Mutating a nanobody against ribonuclease VapC

An arginine stands out from a helix of the bacterial ribonuclease VapC, offering a binder both a positive charge and a long stem to rest against. Around it lie hydrophobic side chains and a proline-bearing loop. A 115-residue nanobody directed at this surface was mutated, and each variant was compared with the incumbent, the best design up to that point. All structures and outcomes here were computed, not measured.

Target sequence: MIVLDTNIVSEVMRPQPSASVLAWLNQQINHHLFITSVSIAEIGYGLRVLADGQRRKLLQSRFEQFIAQGFEYRILSFDNASARVYADIMGHRKEMGCPMSFPDAQIAAITRTHNSKLATRNIKDFQFCGLDLTNPFG

Starting nanobody: QVQLVESGGALVQPGGSLRLSCAASGFTLGAFATRWYRQAPGKEREWVAGMGFIDDSTSYEDSVKGRFTISRDDARNTVYLQMNSLKPEDTAVYYCNVFIGNNYWGQGTQVTVSS

Computed backbone of the complex, before any changes:
């Protein structure tokens, strides 16, 4: 089970993804790539702050289809179990002098709760979280 | 079931034009970034053109800029590659690509540019 950080999800939305990311995706076993509800919130917020109008509505509809058709049953939530892991991660990162953003700490907590690897471009942002990290960018 | 089916590949003379089609089924094409790749004999598969998810932005490999155009018809759930001013260097198998939780490729369509 591999959880995709928001940056990896954004990369697959681009007209030209990184060649390294594409090669990495081609090597993955079917049905083991997951996203979190936190990434849905981050991308969803980015769409919500666009100018109100038909274009925003179109993009929001496309994003709903992207989630539903791309990640059915492969969305991990920030739940009661993850909340306890979050407190431990945030506490430890504070002790190490390496504070985390709330979204990153939630993604880390969800990932650790499920004993999963995290795919991220920003390895440094997830150090000291008790995670197995991989960078599809290289 | 996700399927991508390329068509429109042919033998053409240098300077000619072709339009490739990639018909998609099992998903809504406009909700995903869509891309064309090509593979020439003895070479690695290379990116040619892409259309982004968020803003329908398009991007092209330098050697095809101004000659190739990617477009999408949402009603037909089909992405196109219009190829103009074709050169022998454009000879390759052309593939469409989409990521829908997994990476998907079509079977490819052969384009041959030769006198």
């Amino acid at each position: 089970m591999i959880v995709l950080d928001t940056n990896i999800v954004s990369e697959v939305m681009r007209p030209q993804p990184s060649a390294s990311v594409l090669a990495w995706l081609n090597q993955q076993i079917n049905h083991h790539l997951f996203i979190t509800s936190v990434s849905i919130a981050e991308i969803g917020y980015g769409l919500r702050v666009l100018a109100d109008g038909q274009r925003r509505k179109l993009l929001q509809s496309r994003f709903e289809q992207f989630i539903a058709q791309g990640f059915e049953y492969r969305i991990l939530s920030f739940d009661n179990a993850s909340a306890r892991v979050y407190a431990d991660i945030m506490g430890h990162r504070k002790e190490m002098g390496c504070p985390m953003s709330f979204p990153d700490a939630q993604i880390a907590a969800i990932t650790r709760t499920h004993n999963s690897k995290l795919a991220t471009r920003n390895i440094k942002d997830f150090q000291f979280c008790g995670l197995d990290l991989t960078n599809p960018f290289g | 079931q996700v399927q991508l089916v390329e068509s429109g590949g042919a033998l053409v003379q240098p300077g000619g034009s072709l339009r490739l089609s990639c018909a998609a089924s099992g998903f809504t094409l406009g909700a995903f970034a869509t891309r064309w790749y090509r593979q020439a004999p003895g070479k690695e598969r290379e990116w040619v053109a892409g259309m982004g998810f968020i803003d329908d932005s398009t991007s092209y490999e330098d050697s095809v800029k101004g000659r190739f155009t990617i477009s999408r018809d949402d009603a037909r759930n089909t992405v196109y590659l219009q190829m103009n001013s074709l050169k022998p260097e454009d000879t390759a198998v052309y593939y469409c690509n989409v990521f829908i939780g997994n990476n998907y490729w079509g079977q490819g369509t052969q384009v041959t540019v030769s006198s």

Residues are numbered sequentially along each chain, not by an antibody scheme. In the starting model, the binder's CDR1 and CDR2 loops surrounded that arginine, target R62, and met target M13 and P15. CDR3 and part of the framework lay against target L22, L25 and N26.

1. T28→S removed a methyl group in CDR1. The threonine had rested on target Q65 and hydrogen-bonded to target Q69 through both backbone and side chain. The variant scored about level with the incumbent and was not kept. Serine retained only the backbone bond, suggesting that the threonine side chain contributed little.

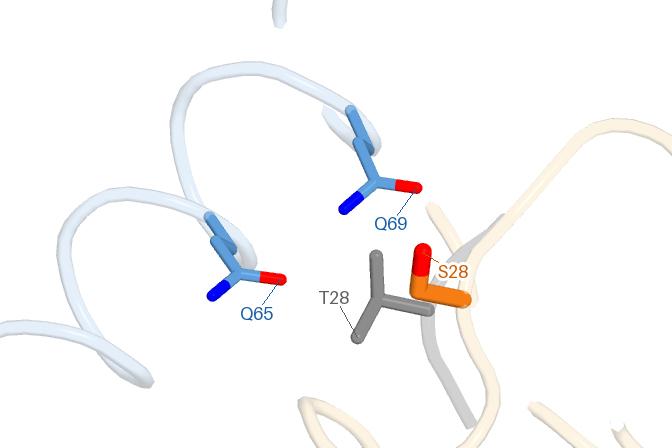
T28→S beside target Q65 and Q69, with the old side chain in gray, the new one in orange and target residues in blue. Each close-up shows one of several predicted models, with close polar atoms joined by dashes; the text counts only contacts that most of the models share.

2. F99→L replaced a CDR3 ring that sat against target V12, L25, L33 and F71. The mutation was computed to be unfavorable and was dropped. Leucine reached V12 and L25 but missed L33 and F71, while binder W105 lost its contacts with target L22 and N26. This hydrophobic patch probably needed the reach of the larger ring.

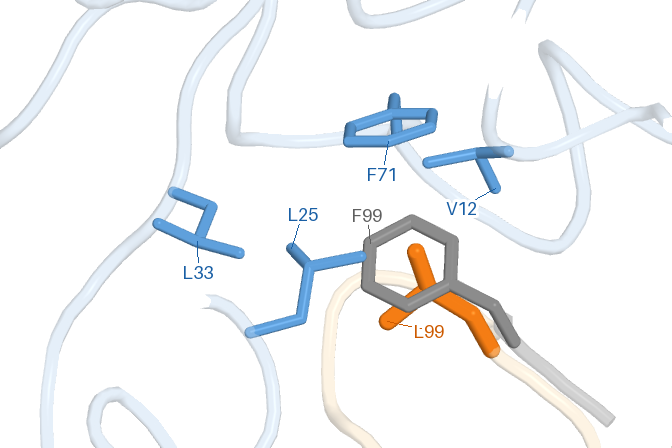
F99→L with target V12, L25, L33 and F71.

3. F53→L made the same substitution in CDR2, where the phenylalanine had touched target M13, R62, F63 and F66 and made backbone hydrogen bonds to M13 and R62. This was a predicted gain, and the variant became the incumbent. Leucine kept all of these except the F63 contact. Binder I54 now reached target M13 and L47, although binder G30 lost its bond to target R62. The smaller side chain may have let the loop settle more comfortably.

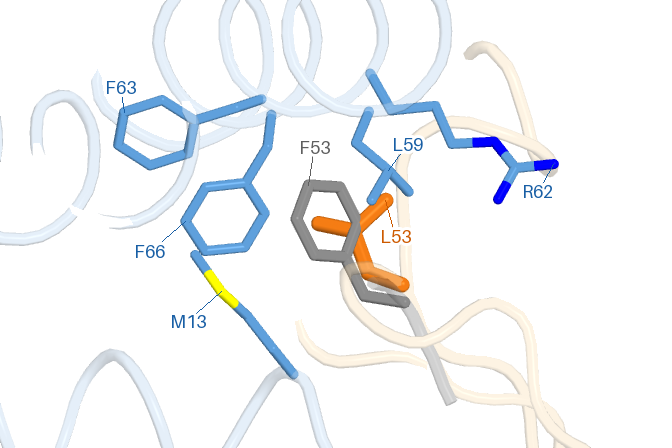
F53→L among target M13, L59, R62, F63 and F66.

4. R35→N + G52→Y + D55→T + D56→F altered CDR1 and CDR2 together. Binder R35 had hydrogen-bonded to the backbone of target V12 and R14 and lain against P17, while binder G52 grazed target M13, R14 and P15. Binder D55 had made a backbone bond to target R55, and binder D56 a salt bridge to target R62. The variant scored far below the incumbent and was discarded. It could not be placed reliably on the target, so its contacts were unknown and no single mutation could be blamed.

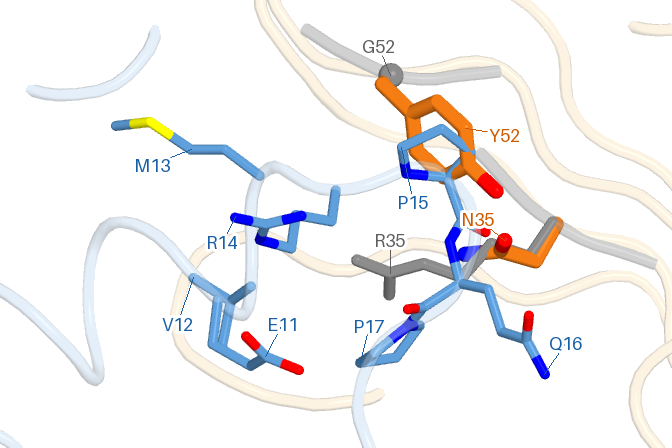
R35→N and G52→Y, laid onto the earlier design's pose, with target residues E11 through P17.

5. A33→D put a charge in CDR1 where a methyl group had touched target M13. The modelled interface deteriorated sharply, and alanine stayed. Aspartate still met M13 and added a hydrogen bond to the backbone of target R14, but binder S59 slipped off target P15 and binder T28 lost a bond to target Q69. Stripping water from a carboxylate beside methionine probably cost more than the new bond repaid.

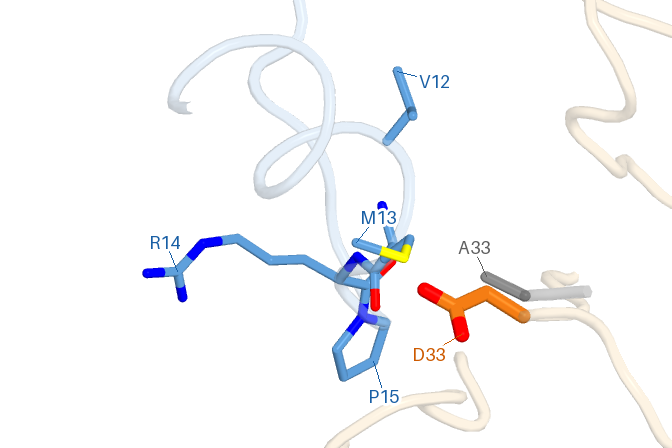
A33→D with target V12, M13, R14 and P15.

6. I54→K exchanged a CDR2 isoleucine, in contact with target M13 and L47, for a basic residue. The result was a large predicted loss, and it was rejected. Lysine left both partners and lay on target L59. A positive charge was likely ill-suited to hydrophobic surroundings with target R55 nearby.

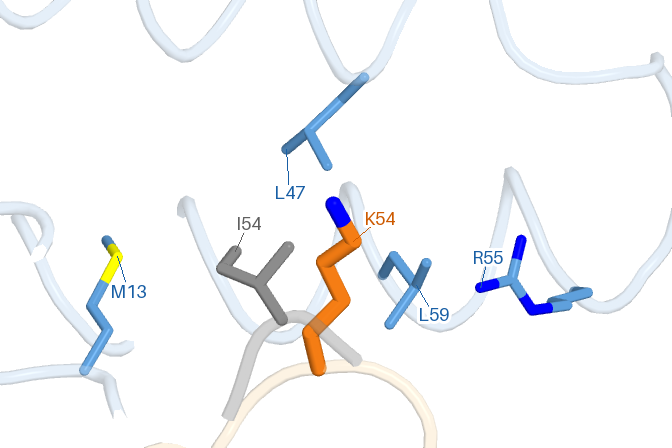
I54→K with target M13, L47, R55 and L59.

7. I100→V shortened a CDR3 side chain that only brushed target Q69, G70 and R74. The variant scored above the incumbent and replaced it. Valine remained in faint contact with Q69 and G70 and gained no new partner, so the contacts did not explain the improvement.

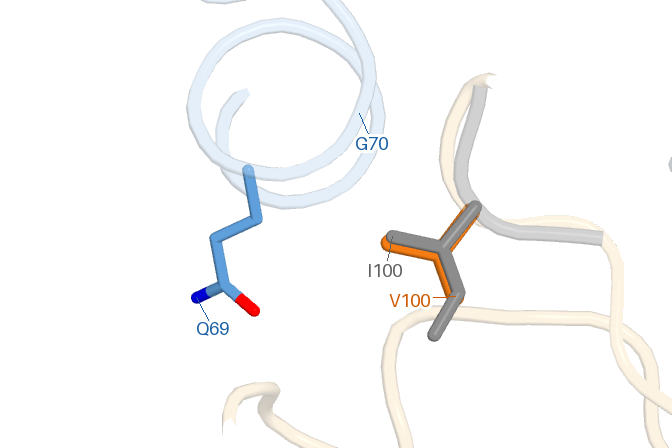
I100→V near target Q69 and G70.

8. G30→S added a small polar side chain in CDR1, where glycine had scarcely met target R62. The predicted outcome was essentially unchanged, and the incumbent stood. The serine's backbone hydrogen-bonded to R62, and binder R35 gained contact with target P15, but these additions brought no clear benefit.

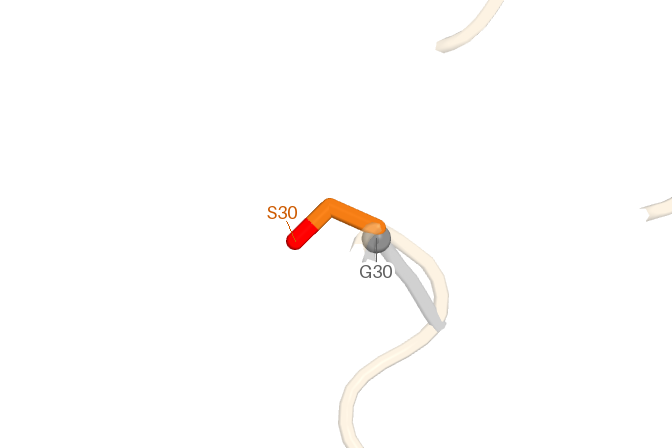
G30→S, with no target residue close enough to be drawn.

9. S59→V made a CDR2 residue resting on target P15 hydrophobic. It was computed to be about neutral and was not adopted. Valine also rested on P15, and binder F99 picked up target F66. Either small side chain seemed adequate against this part of the proline.

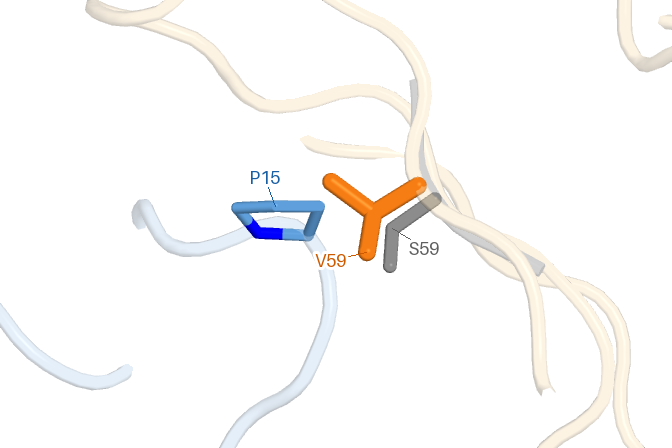
S59→V beside target P15.

10. F27→L + T28→K + G30→Y + A33→D remodelled CDR1. Binder F27 had grazed target Q69, and binder T28 had hydrogen-bonded to it. Binder G30 had skimmed target R62, and binder A33 had touched target M13. The set was computed to be strongly unfavorable and was abandoned. Leucine still only grazed Q69, lysine kept just the backbone bond, tyrosine lay along R62 with a backbone bond to it, and aspartate stayed on M13. A33→D had been costly alone and was the likeliest cause, though the others may have contributed.

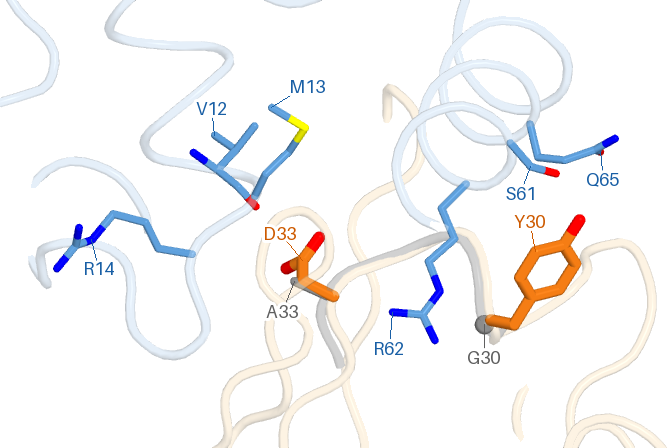
A33→D and G30→Y with target V12, M13, R14, S61, R62 and Q65.

11. G30→S + I54→M + S57→D + N103→L spanned all three CDRs. Binder G30 and S57 had made only glancing contact with target R62 and P15, respectively, and binder I54 had touched target M13. Binder N103 had rested on target L25 and hydrogen-bonded to target N26. The modelled interface improved, and all four mutations entered the incumbent. Serine made a backbone bond to target R62, methionine stretched across target R55, L58 and L59, aspartate lay on target P15, and leucine covered target L22, L25 and N26. Binder D55 and D74 took over from D56 in pairing with target R62, while binder L53 lost its backbone bond to target M13 and its contact with F66. Broader hydrophobic coverage was a plausible reason for the gain, but only G30→S had been tested alone, and it had been neutral.

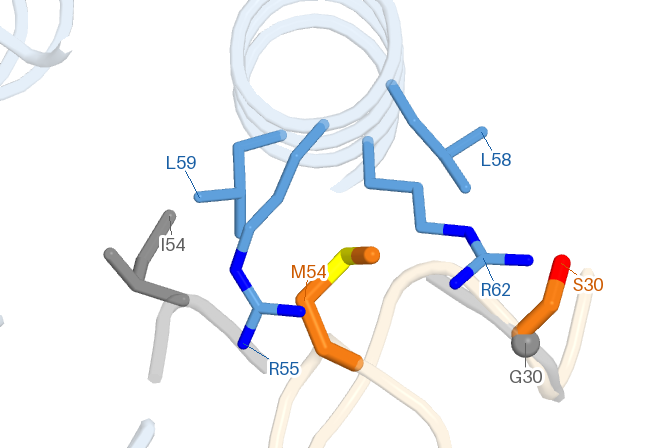
I54→M and G30→S, with the old binder laid onto the new pose, near target R55, L58, L59 and R62.

12. A31→S + R35→K + G52→V + F99→V changed two small residues and two large ones. Binder A31 had touched target R62 and Q65, and binder G52 had brushed target M13 and P15. Binder R35 had bonded to the backbone of target V12 and R14, and binder F99 had spanned target V12, L25, L33, F66 and F71. The variant scored well below the incumbent, a large drop, and was set aside. S31 added a bond to the backbone of target R62, and V52 met target P15. However, K35 lacked both of the arginine's bonds, and V99 reached only target V12. These losses probably mattered, although their shares could not be separated.

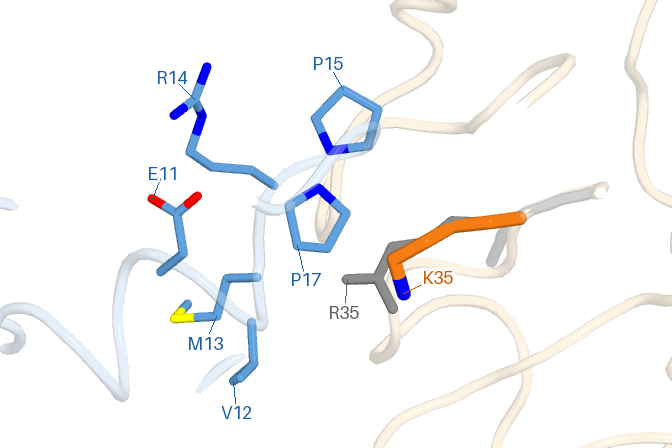
R35→K with target E11, V12, M13, R14, P15 and P17.

13. G50→I introduced a branched side chain in CDR2, where glycine had lain just within reach of target P15. A large predicted loss followed, so glycine remained. Isoleucine pressed on target P15 and Q16, but binder W47 lost both its hydrogen bond and its packing with P15, and binder A33 left target M13. The added bulk appeared to disrupt its neighbors' contacts.

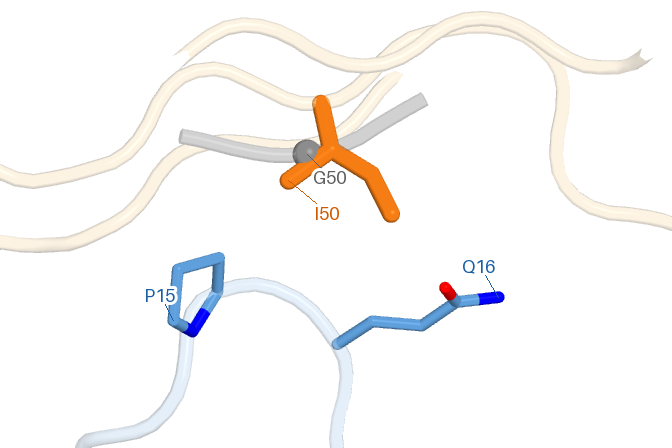
G50→I against target P15 and Q16.

14. S30→G + L53→F + M54→L + F99→L included two returns to starting residues. Binder S30 had made a backbone bond to target R62, and binder L53 had touched target M13, L59 and R62. Binder M54 had covered target R55, L58 and L59, and binder F99 the patch around target L25. The combination was computed to be unfavorable and was not kept. Glycine preserved the bond, and F53 added target L47, F63 and a backbone bond to M13. L54 held only target L59, and L99 only target V12 and L25. The loss agreed with the earlier single mutations at positions 53 and 99, leaving the effect of M54→L uncertain.

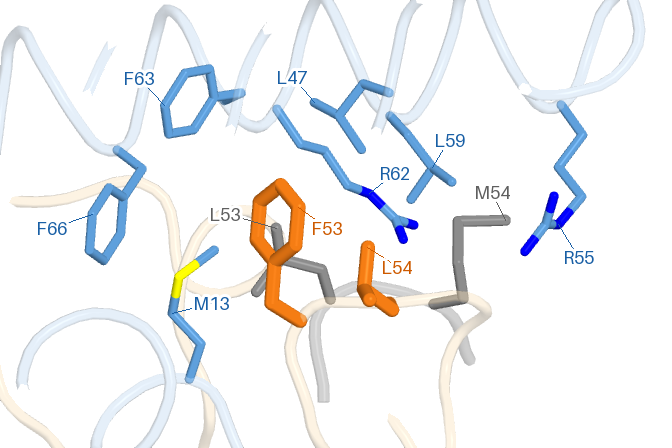
L53→F and M54→L with target M13, L47, R55, L59, R62, F63 and F66.

15. L103→Y enlarged the CDR3 residue lying on target L22, L25 and N26. The variant scored below the incumbent, which kept its leucine. Tyrosine met L22 and L25 but no longer N26, perhaps because a rigid ring followed this helix surface less closely.

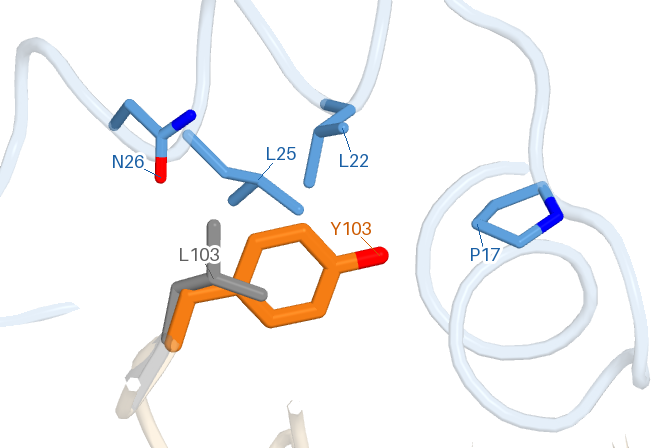
L103→Y with target P17, L22, L25 and N26.

16. G52→R placed a long, charged side chain in CDR2, where glycine had lightly touched target M13 and P15. The modelled interface deteriorated, and the mutation was dropped. Arginine lay on P15, but binder L53 left target M13, binder D57 left P15, and binder D55 lost its salt bridge to target R62. The position probably had little spare room, consistent with the losses of the combinations carrying tyrosine or valine there.

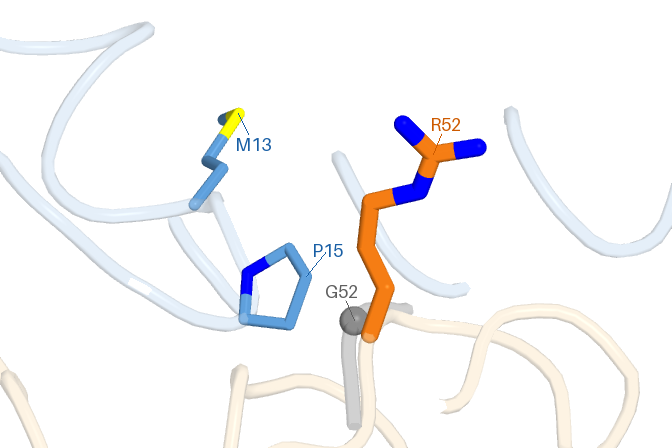
G52→R beside target M13 and P15.

17. R35→F replaced the CDR1 arginine that had bonded to the backbone of target V12 and R14 and rested on target P15 and P17. This was a predicted loss, and arginine was retained. Phenylalanine kept both proline contacts but could not make the hydrogen bonds, and binder W47 lost its packing on P15. Since lysine had also missed these bonds, the target's backbone likely suited arginine's broad array of hydrogen-bond donors.

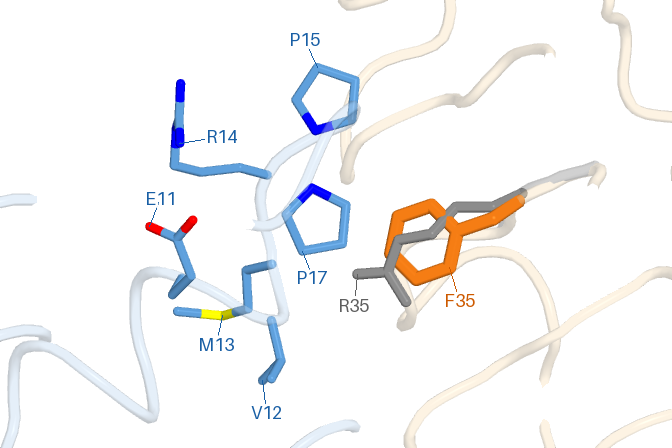
R35→F with target E11, V12, M13, R14, P15 and P17.

The best design overall was variant 11, carrying G30→S + F53→L + I54→M + S57→D + I100→V + N103→L relative to the start. It scored far above the starting nanobody, and its interface was predicted with confidence.

Final nanobody: QVQLVESGGALVQPGGSLRLSCAASGFTLSAFATRWYRQAPGKEREWVAGMGLMDDDTSYEDSVKGRFTISRDDARNTVYLQMNSLKPEDTAVYYCNVFVGNLYWGQGTQVTVSS

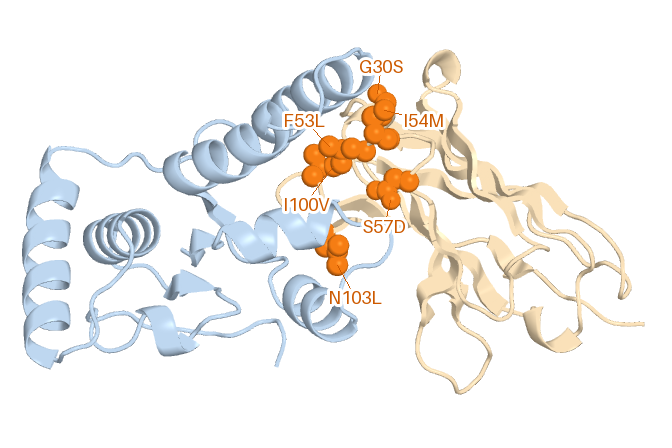
The whole final complex, with the target in pale blue, the binder in pale orange and the side chains that differ from the start as orange spheres.

Against this target, the predictions favored two anchors on the binder: R35, bonding to the backbone of target V12 and R14, and F99, spanning the hydrophobic patch of target V12, L25, L33, F66 and F71. Elsewhere they favored hydrophobic side chains of moderate size, with leucine over phenylalanine at binder position 53, leucine over tyrosine at 103, and valine over isoleucine at 100. The best model also placed binder M54 on target L58 and L59, and binder aspartates 55, 56 and 74 against target R55 and R62, though their individual value was not isolated.

Near target M13 and P15, the predictions favored staying small, with alanine at binder position 33 and glycine at 50 and 52. Conservative changes at 28, 30 and 59 made little difference. The changes they argued against were an acid at 33, a lysine at 54, bulk at 50 or 52, a smaller side chain at 99 and the loss of arginine at 35.